The target is dihydrofolate reductase.

Target sequence: MTKVTLYIAASLDGYIARSDGGIDWLSILDIEEEDYGYTDFYESIDAIVMGSKTYEVGLGFDKWPYPDKKSFVFTQRHLKSDREDVVFVSDTVQQALANIEAQGLENIWLVGGGALINSFLQHNLIDEYIISIIPTILGGGIQLFPPPTPEEKLELIHSKQYPSGLLQAHYKPIRLG

Starting minibinder sequence: LTEEEREELVRRLFDRLFAMAGGILNRDANRPLLRRIYRRVMYGAPADADPYADADADEDAAFDAFLDRFYRR

Here is the predicted structure of the unmutated complex.
Amino acid sequence: MTKVTLYIAASLDGYIARSDGGIDWLSILDIEEEDYGYTDFYESIDAIVMGSKTYEVGLGFDKWPYPDKKSFVFTQRHLKSDREDVVFVSDTVQQALANIEAQGLENIWLVGGGALINSFLQHNLIDEYIISIIPTILGGGIQLFPPPTPEEKLELIHSKQYPSGLLQAHYKPIRLG
Amino acid sequence: LTEEEREELVRRLFDRLFAMAGGILNRDANRPLLRRIYRRVMYGAPADADPYADADADEDAAFDAFLDRFYRR
């Protein structure tokens, strides 16, 4: 069984970036002394799923930002990578997850971008939400859950507050089936 | 810390920031933020420093060179 986790930071009012992609408001994350559980989370995952724009951002870095994890890049384009840990997939999100499970990969990080997150939401494919709530009201920007987003009831599993004012919340969907 | 060690710290901070931002990077929109982080780590500038404040021209040239190496266009 796979477990898909959305691990991401958002403003109190539900944005992940300014309209132009600005993330200056995430500055409380830019200190070495506190990683808000990121290292432990990264060690816990087996695989990464991302959209093609997120993949292209990663290629711009002088070092690939997702070392030692298999990355599945959703795209309809015929792309090639020199990296053995990058696989391009054109399947539906449901079929891709079934194939990932068949490889014995269980803990999956859904990195983004917004279109891929929305696709997973539309099919109820997110099993855990680890949301780092930044103590800022942005008032606009790129939404974490842009309408239309299916309504989903969540159970709070755990939360942790930090001296910075960041609140990290762990939610799981309530699924009665 | 040596200059190389400080640059590696900057790289780690940038990497973590973008990873927790859902893999979104807009280099141009985030240049002031990246410059502020760079100057804080490399030269000890205050964390609340104005990212648009005047700086030594050599410091800005070093930042631009670092940014071009860190993220290829």

All structures and binding effects described here are computed, and none is measured.

The first variant combines D15E, A21E and L25R. In the binder's first helix, D15 grazes target F61 and A21 rests on target I23, while L25, in the following loop, lies against target V57 and F61. Together the edits make predicted binding far weaker. No reliable pose emerges, but putting charges on two nonpolar contacts is a plausible cause. The starting design stays.

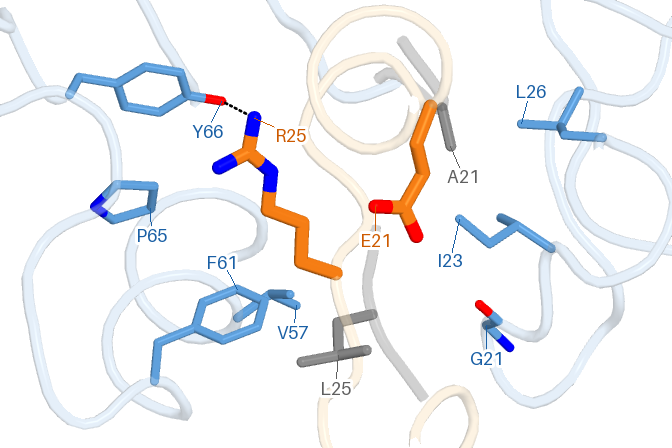
Binder edits A21E and L25R near target I23, V57 and F61, with old side chains in gray, new ones in orange and target residues in blue. Here and below, any dashes link polar atoms that lie close in one sampled model; a bond that most other predictions lack is treated as absent in the text.

Next come R12H, A21G and I24L. Binder R12 forms a salt bridge with target E32, A21 touches target I23, and loop residue I24 meets target I16. Swapping in all three is expected to leave binding about as strong, and they are not kept. H12 has no lasting contact, G21 only brushes target L26, and L24 still meets target I16. The lost salt bridge seems dispensable, unless small gains elsewhere offset it.

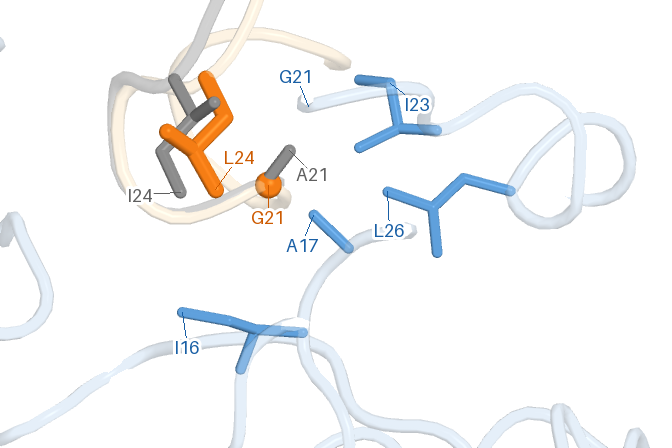
Binder edits I24L and A21G beside target I16, I23 and L26.

Another variant carries E8R, L13E and G23A. Binder E8 pairs with target K63, L13 lies on target D30 and I31, and loop residue G23 sits lightly against target T54, V57, Y66 and V111. Where these edits are made, predicted affinity slips, so they are dropped. The pose is uncertain. Charge repulsion at position 8 or crowding at position 23 could contribute, but this variant cannot separate the three edits.

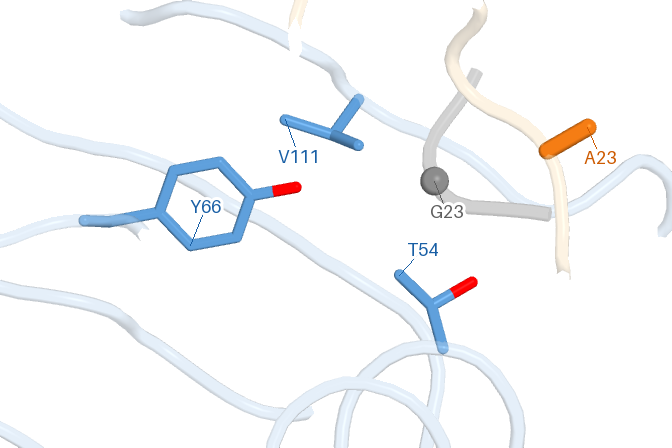
Binder edit G23A among target T54, Y66 and V111.

R11W and L33V alter a salt bridge to target D62 and a second-helix contact with target I23 and D24, respectively. Should both be adopted, the target is predicted to be held about equally tightly. Binder W11 lies against target D62 and K63, perhaps replacing charge attraction with surface contact, while the shorter V33 reaches only target D24. Neither edit is carried forward.

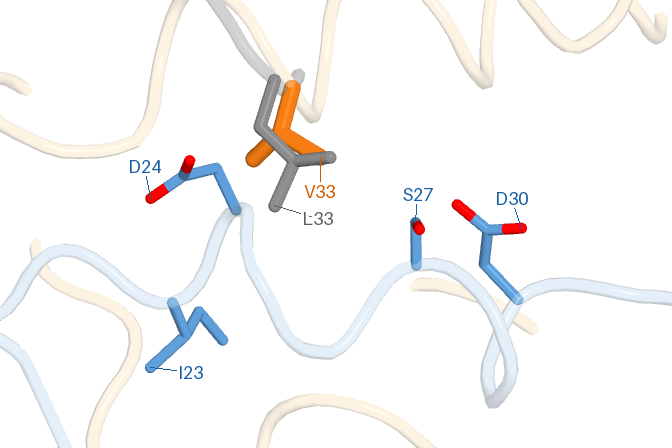
Binder edit L33V near target I23 and D24.

R11D comes paired with R69K. Binder R11 bridges to target D62, which R69, in the third helix, only skims. The affinity forecast is a decline from the best design so far, and the pair is discarded. No dependable pose is found. Since tryptophan was tolerated at position 11, the likelier trouble is an acid facing target D62, although R69K may share the blame.

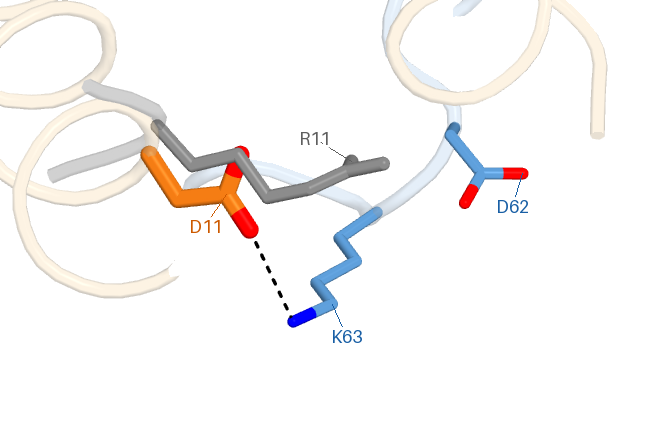
Binder edit R11D beside target D62 and K63.

M20Q and Y71F follow. Binder M20, late in the first helix, touches target Y7 and L29 and makes a backbone hydrogen bond with target A9; Y71, in the tail, rests on target G60 and F61. This variant shows essentially unchanged binding in the model and is set aside. Q20 keeps the backbone bond and trades target L29 for Y38, while F71 retains target F61. A flexible side chain of similar length apparently serves as well as methionine.

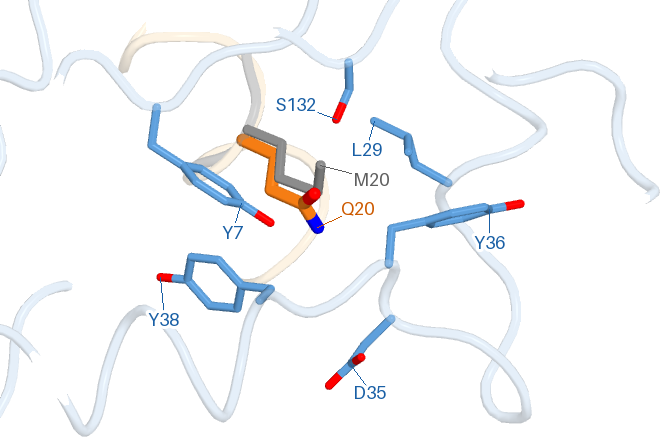
Binder edit M20Q among target Y7, L29 and Y38.

M20F alone replaces that same methionine, with its contacts to target Y7, L29 and A9. The edit makes predicted binding stronger, and this becomes the best design so far. Binder F20 preserves the backbone bond and nestles among target Y7, A9, L29, Y36, Y38 and S132. A broad, rigid ring probably fills this tyrosine-lined pocket more completely than methionine or glutamine does.

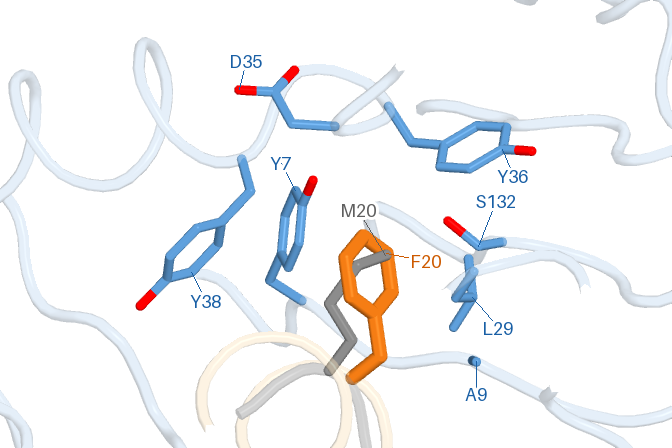
Binder edit M20F surrounded by target Y7, A9, L29, Y36, Y38 and S132.

On that background come A21K, N26H and R73F. Binder A21 sits on target I23, loop residue N26 hydrogen bonds to the backbone of target D20, and terminal R73 touches target G60. Swapping these in is expected to leave a far weaker binder, so none is kept. The model cannot settle on a pose. As in the first variant, a long charged residue replaces A21, hinting at limited room there, though other edits accompany it both times.

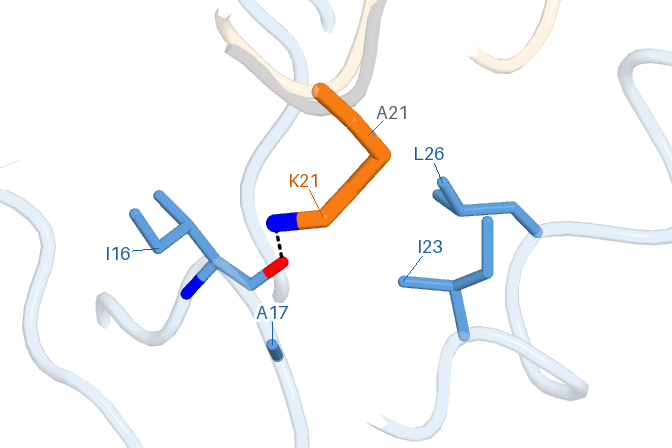
Binder edit A21K near target I16, I23 and L26.

F20Y and N30P change the ring in the target's Y7 pocket and a second-helix asparagine that hydrogen bonds to the backbone of target G21 and I23. Where both are made, computed affinity falls sharply, and they are dropped. With no trustworthy pose, either could be responsible: the added hydroxyl may not suit the pocket, while proline cannot donate those hydrogen bonds and may distort the helix.

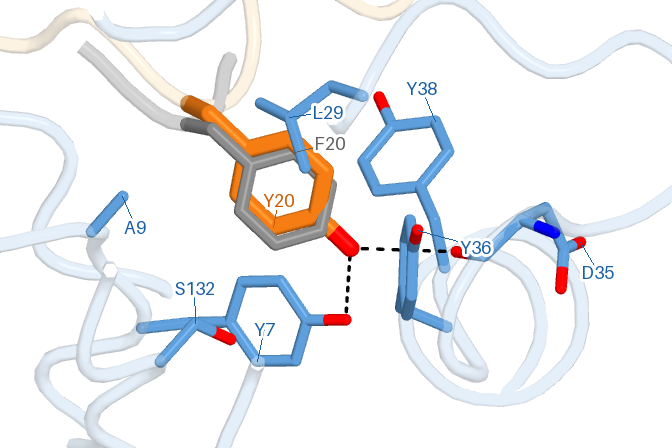
Binder edit F20Y among target Y7, A9, L29 and Y38.

L13E now appears by itself, replacing a leucine that rests on target D30. Should it be adopted, the modelled grip on the target is about as tight, and the leucine stays. Binder E13 lies close to the like charge of target D30 at no evident cost, which the contacts do not readily explain. This suggests that E8R or G23A mattered more in the earlier combination, though the background now differs.

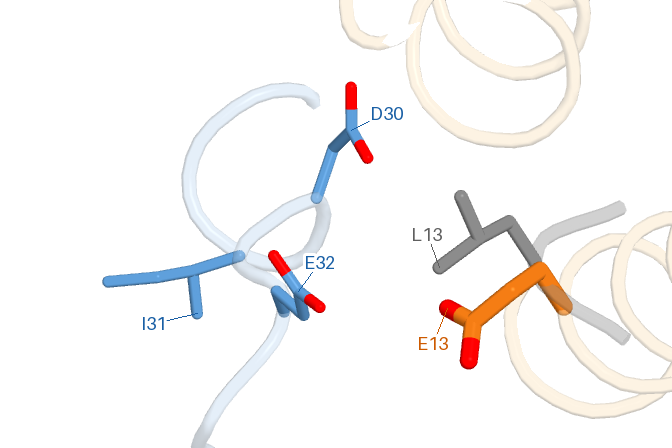
Binder edit L13E beside target D30, I31 and E32.

L9R, F14Y and A19G all fall in the first helix. Binder L9 leans on target E32, F14 has no persistent contact, and A19 touches target Y38 and W109. The predicted affinity improves on the best design so far, and all three are carried forward. R9 keeps the contact with target E32 and adds a salt bridge, Y14 remains unengaged, and G19 just brushes target Y7, Y66 and W109. The new charge pair or relief of crowding could explain the gain, but neither is tested alone.

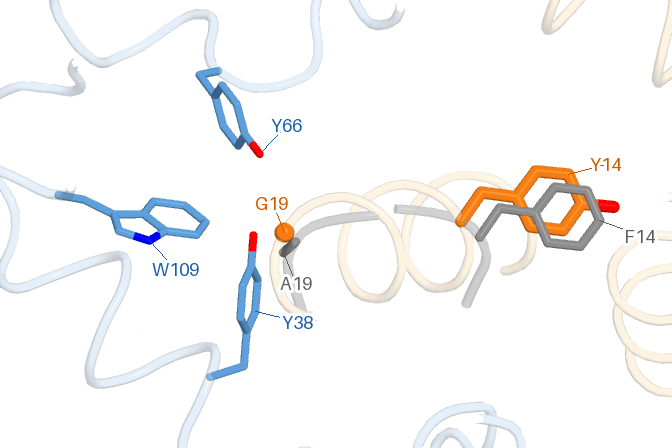
Binder edits A19G and F14Y, with target Y38, Y66 and W109.

I37N changes a second-helix isoleucine that lies against target D30. This variant shows poorer predicted binding and is not retained. Binder N37 scarcely reaches the aspartate. The branched nonpolar side chain probably offers a snugger fit, even beside a charged residue, and asparagine may also support the helix less well.

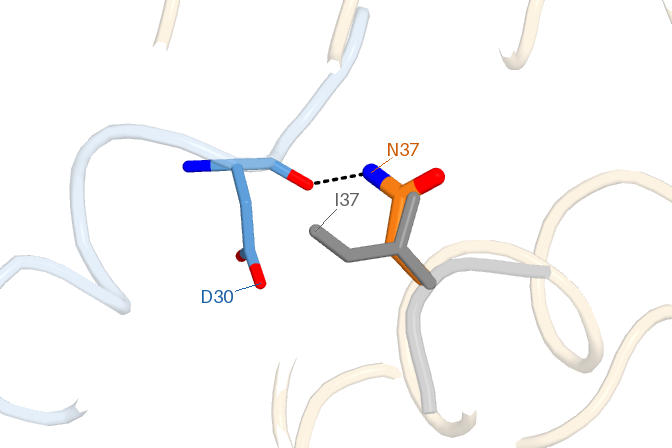
Binder edit I37N beside target D30.

The next variant joins L17F and N30L. Binder L17 contacts target L29 and D30, while N30 bonds to the backbone of target G21 and I23. The pair makes computed binding far weaker and is discarded. F17 keeps the leucine's contacts and adds target L26, but L30 loses both hydrogen bonds and merely grazes target F61. Two large drops now involve replacing N30, which points to its amide, although neither isolates it.

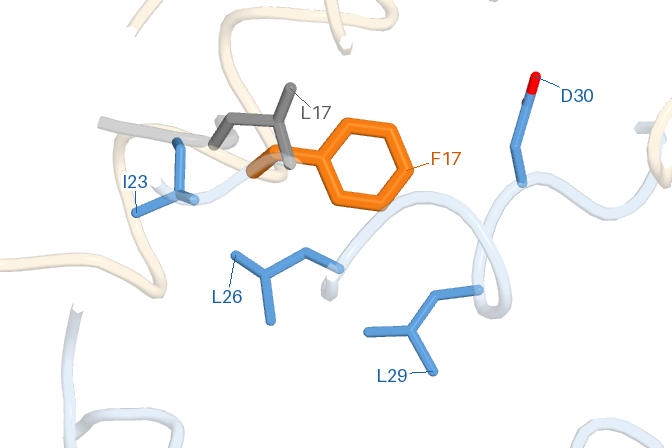
Binder edit L17F near target L26, L29 and D30.

R73K changes the binder's terminal residue, which has no steady partner in the best design so far. Swapping in lysine is predicted to leave an equally good binder, and the arginine stays. K73 touches target G60, but a small contact from a probably mobile chain end seems to add little.

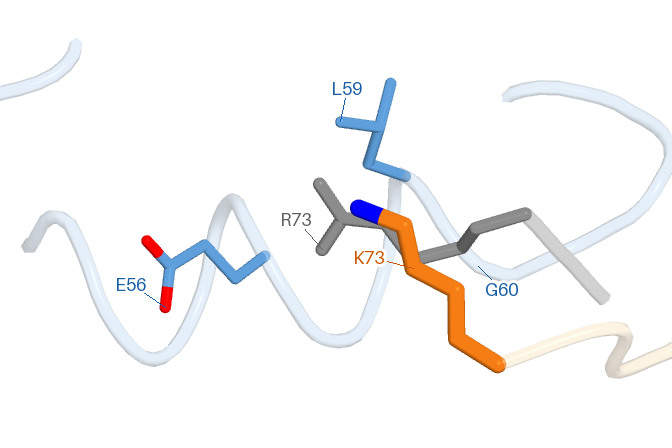
Binder edit R73K near target L59 and G60, with the old binder laid onto the new pose.

G22I and I24W both sit in the loop after the first helix. Binder G22 lies lightly against target I8, T54, V111, G112 and G113, and I24 contacts target I16, A17 and G21. Where these edits are made, predicted affinity drops steeply, so both are left behind. I22 presses on target I8, I16, V111 and G112, while W24 loses the isoleucine's partners and only skims target V57. The added bulk probably forces the loop to rearrange, at a cost that new contacts cannot repay.

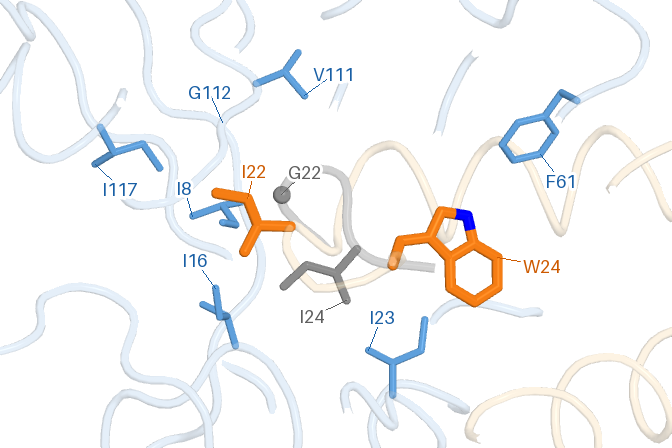
Binder edits G22I and I24W near target I8, I16, V111 and G112.

R6K and D15F return to the first helix, where binder R6 has no stable contact and D15 touches target P65. Should both be adopted, the target is expected to be held more tightly, and they are kept. K6 stays unengaged, while F15 lies against target F61 and P65, and neighbouring binder Y14 now reaches target F61 too. An aromatic ring plausibly suits this nonpolar patch better than an acid, though D15F is not tested alone.

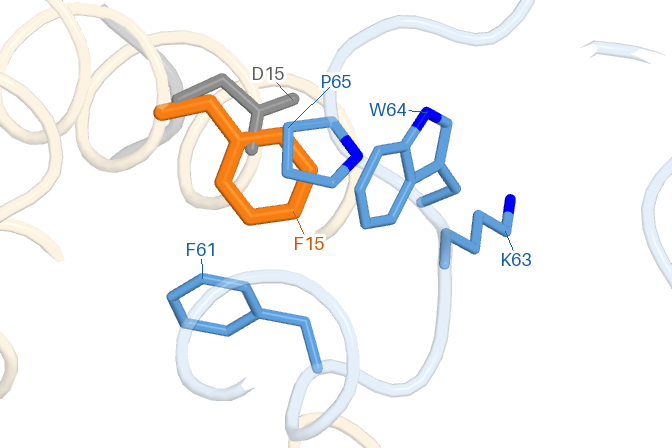
Binder edit D15F beside target F61 and P65.

The best design overall carries R6K, L9R, F14Y, D15F, A19G and M20F. It is predicted to bind far better than the start, with a confidently modelled interface.

Final sequence: LTEEEKEERVRRLYFRLFGFAGGILNRDANRPLLRRIYRRVMYGAPADADPYADADADEDAAFDAFLDRFYRR

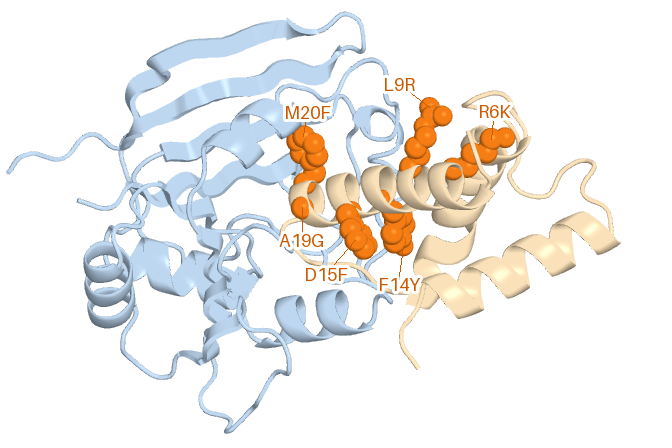
The whole final complex, with the target in pale blue, the binder in pale orange and the side chains that differ from the start as orange spheres.

For this target, the predictions favor a first helix rich in nonpolar contacts. The clearest preference is phenylalanine at binder position 20, filling the pocket around target Y7, L29 and Y38. Binder F18 covers target V57, P65 and Y66, and L17 meets target L26 and L29, though neither is tested alone. Combined edits also support aromatic residues at binder positions 14 and 15, next to target F61.

Around this core, the favored design matches charges: binder E8 with target K63, R9 with target E32, R11 with target D62, and R40 with target D30. It also grips the target's backbone through binder R16 and N30, and keeps isoleucine at position 37, where asparagine lowers predicted affinity.

The modelled fit favors small residues at binder positions 19 and 21 to 23, with a moderately sized aliphatic side chain at 24. Although the evidence comes from combined edits, the predictions argue against bulk in this stretch, charge at 21 or 25, reversed charges at 8 or 11, and loss of N30. Binder positions 12, 13 and 73 appear more forgiving.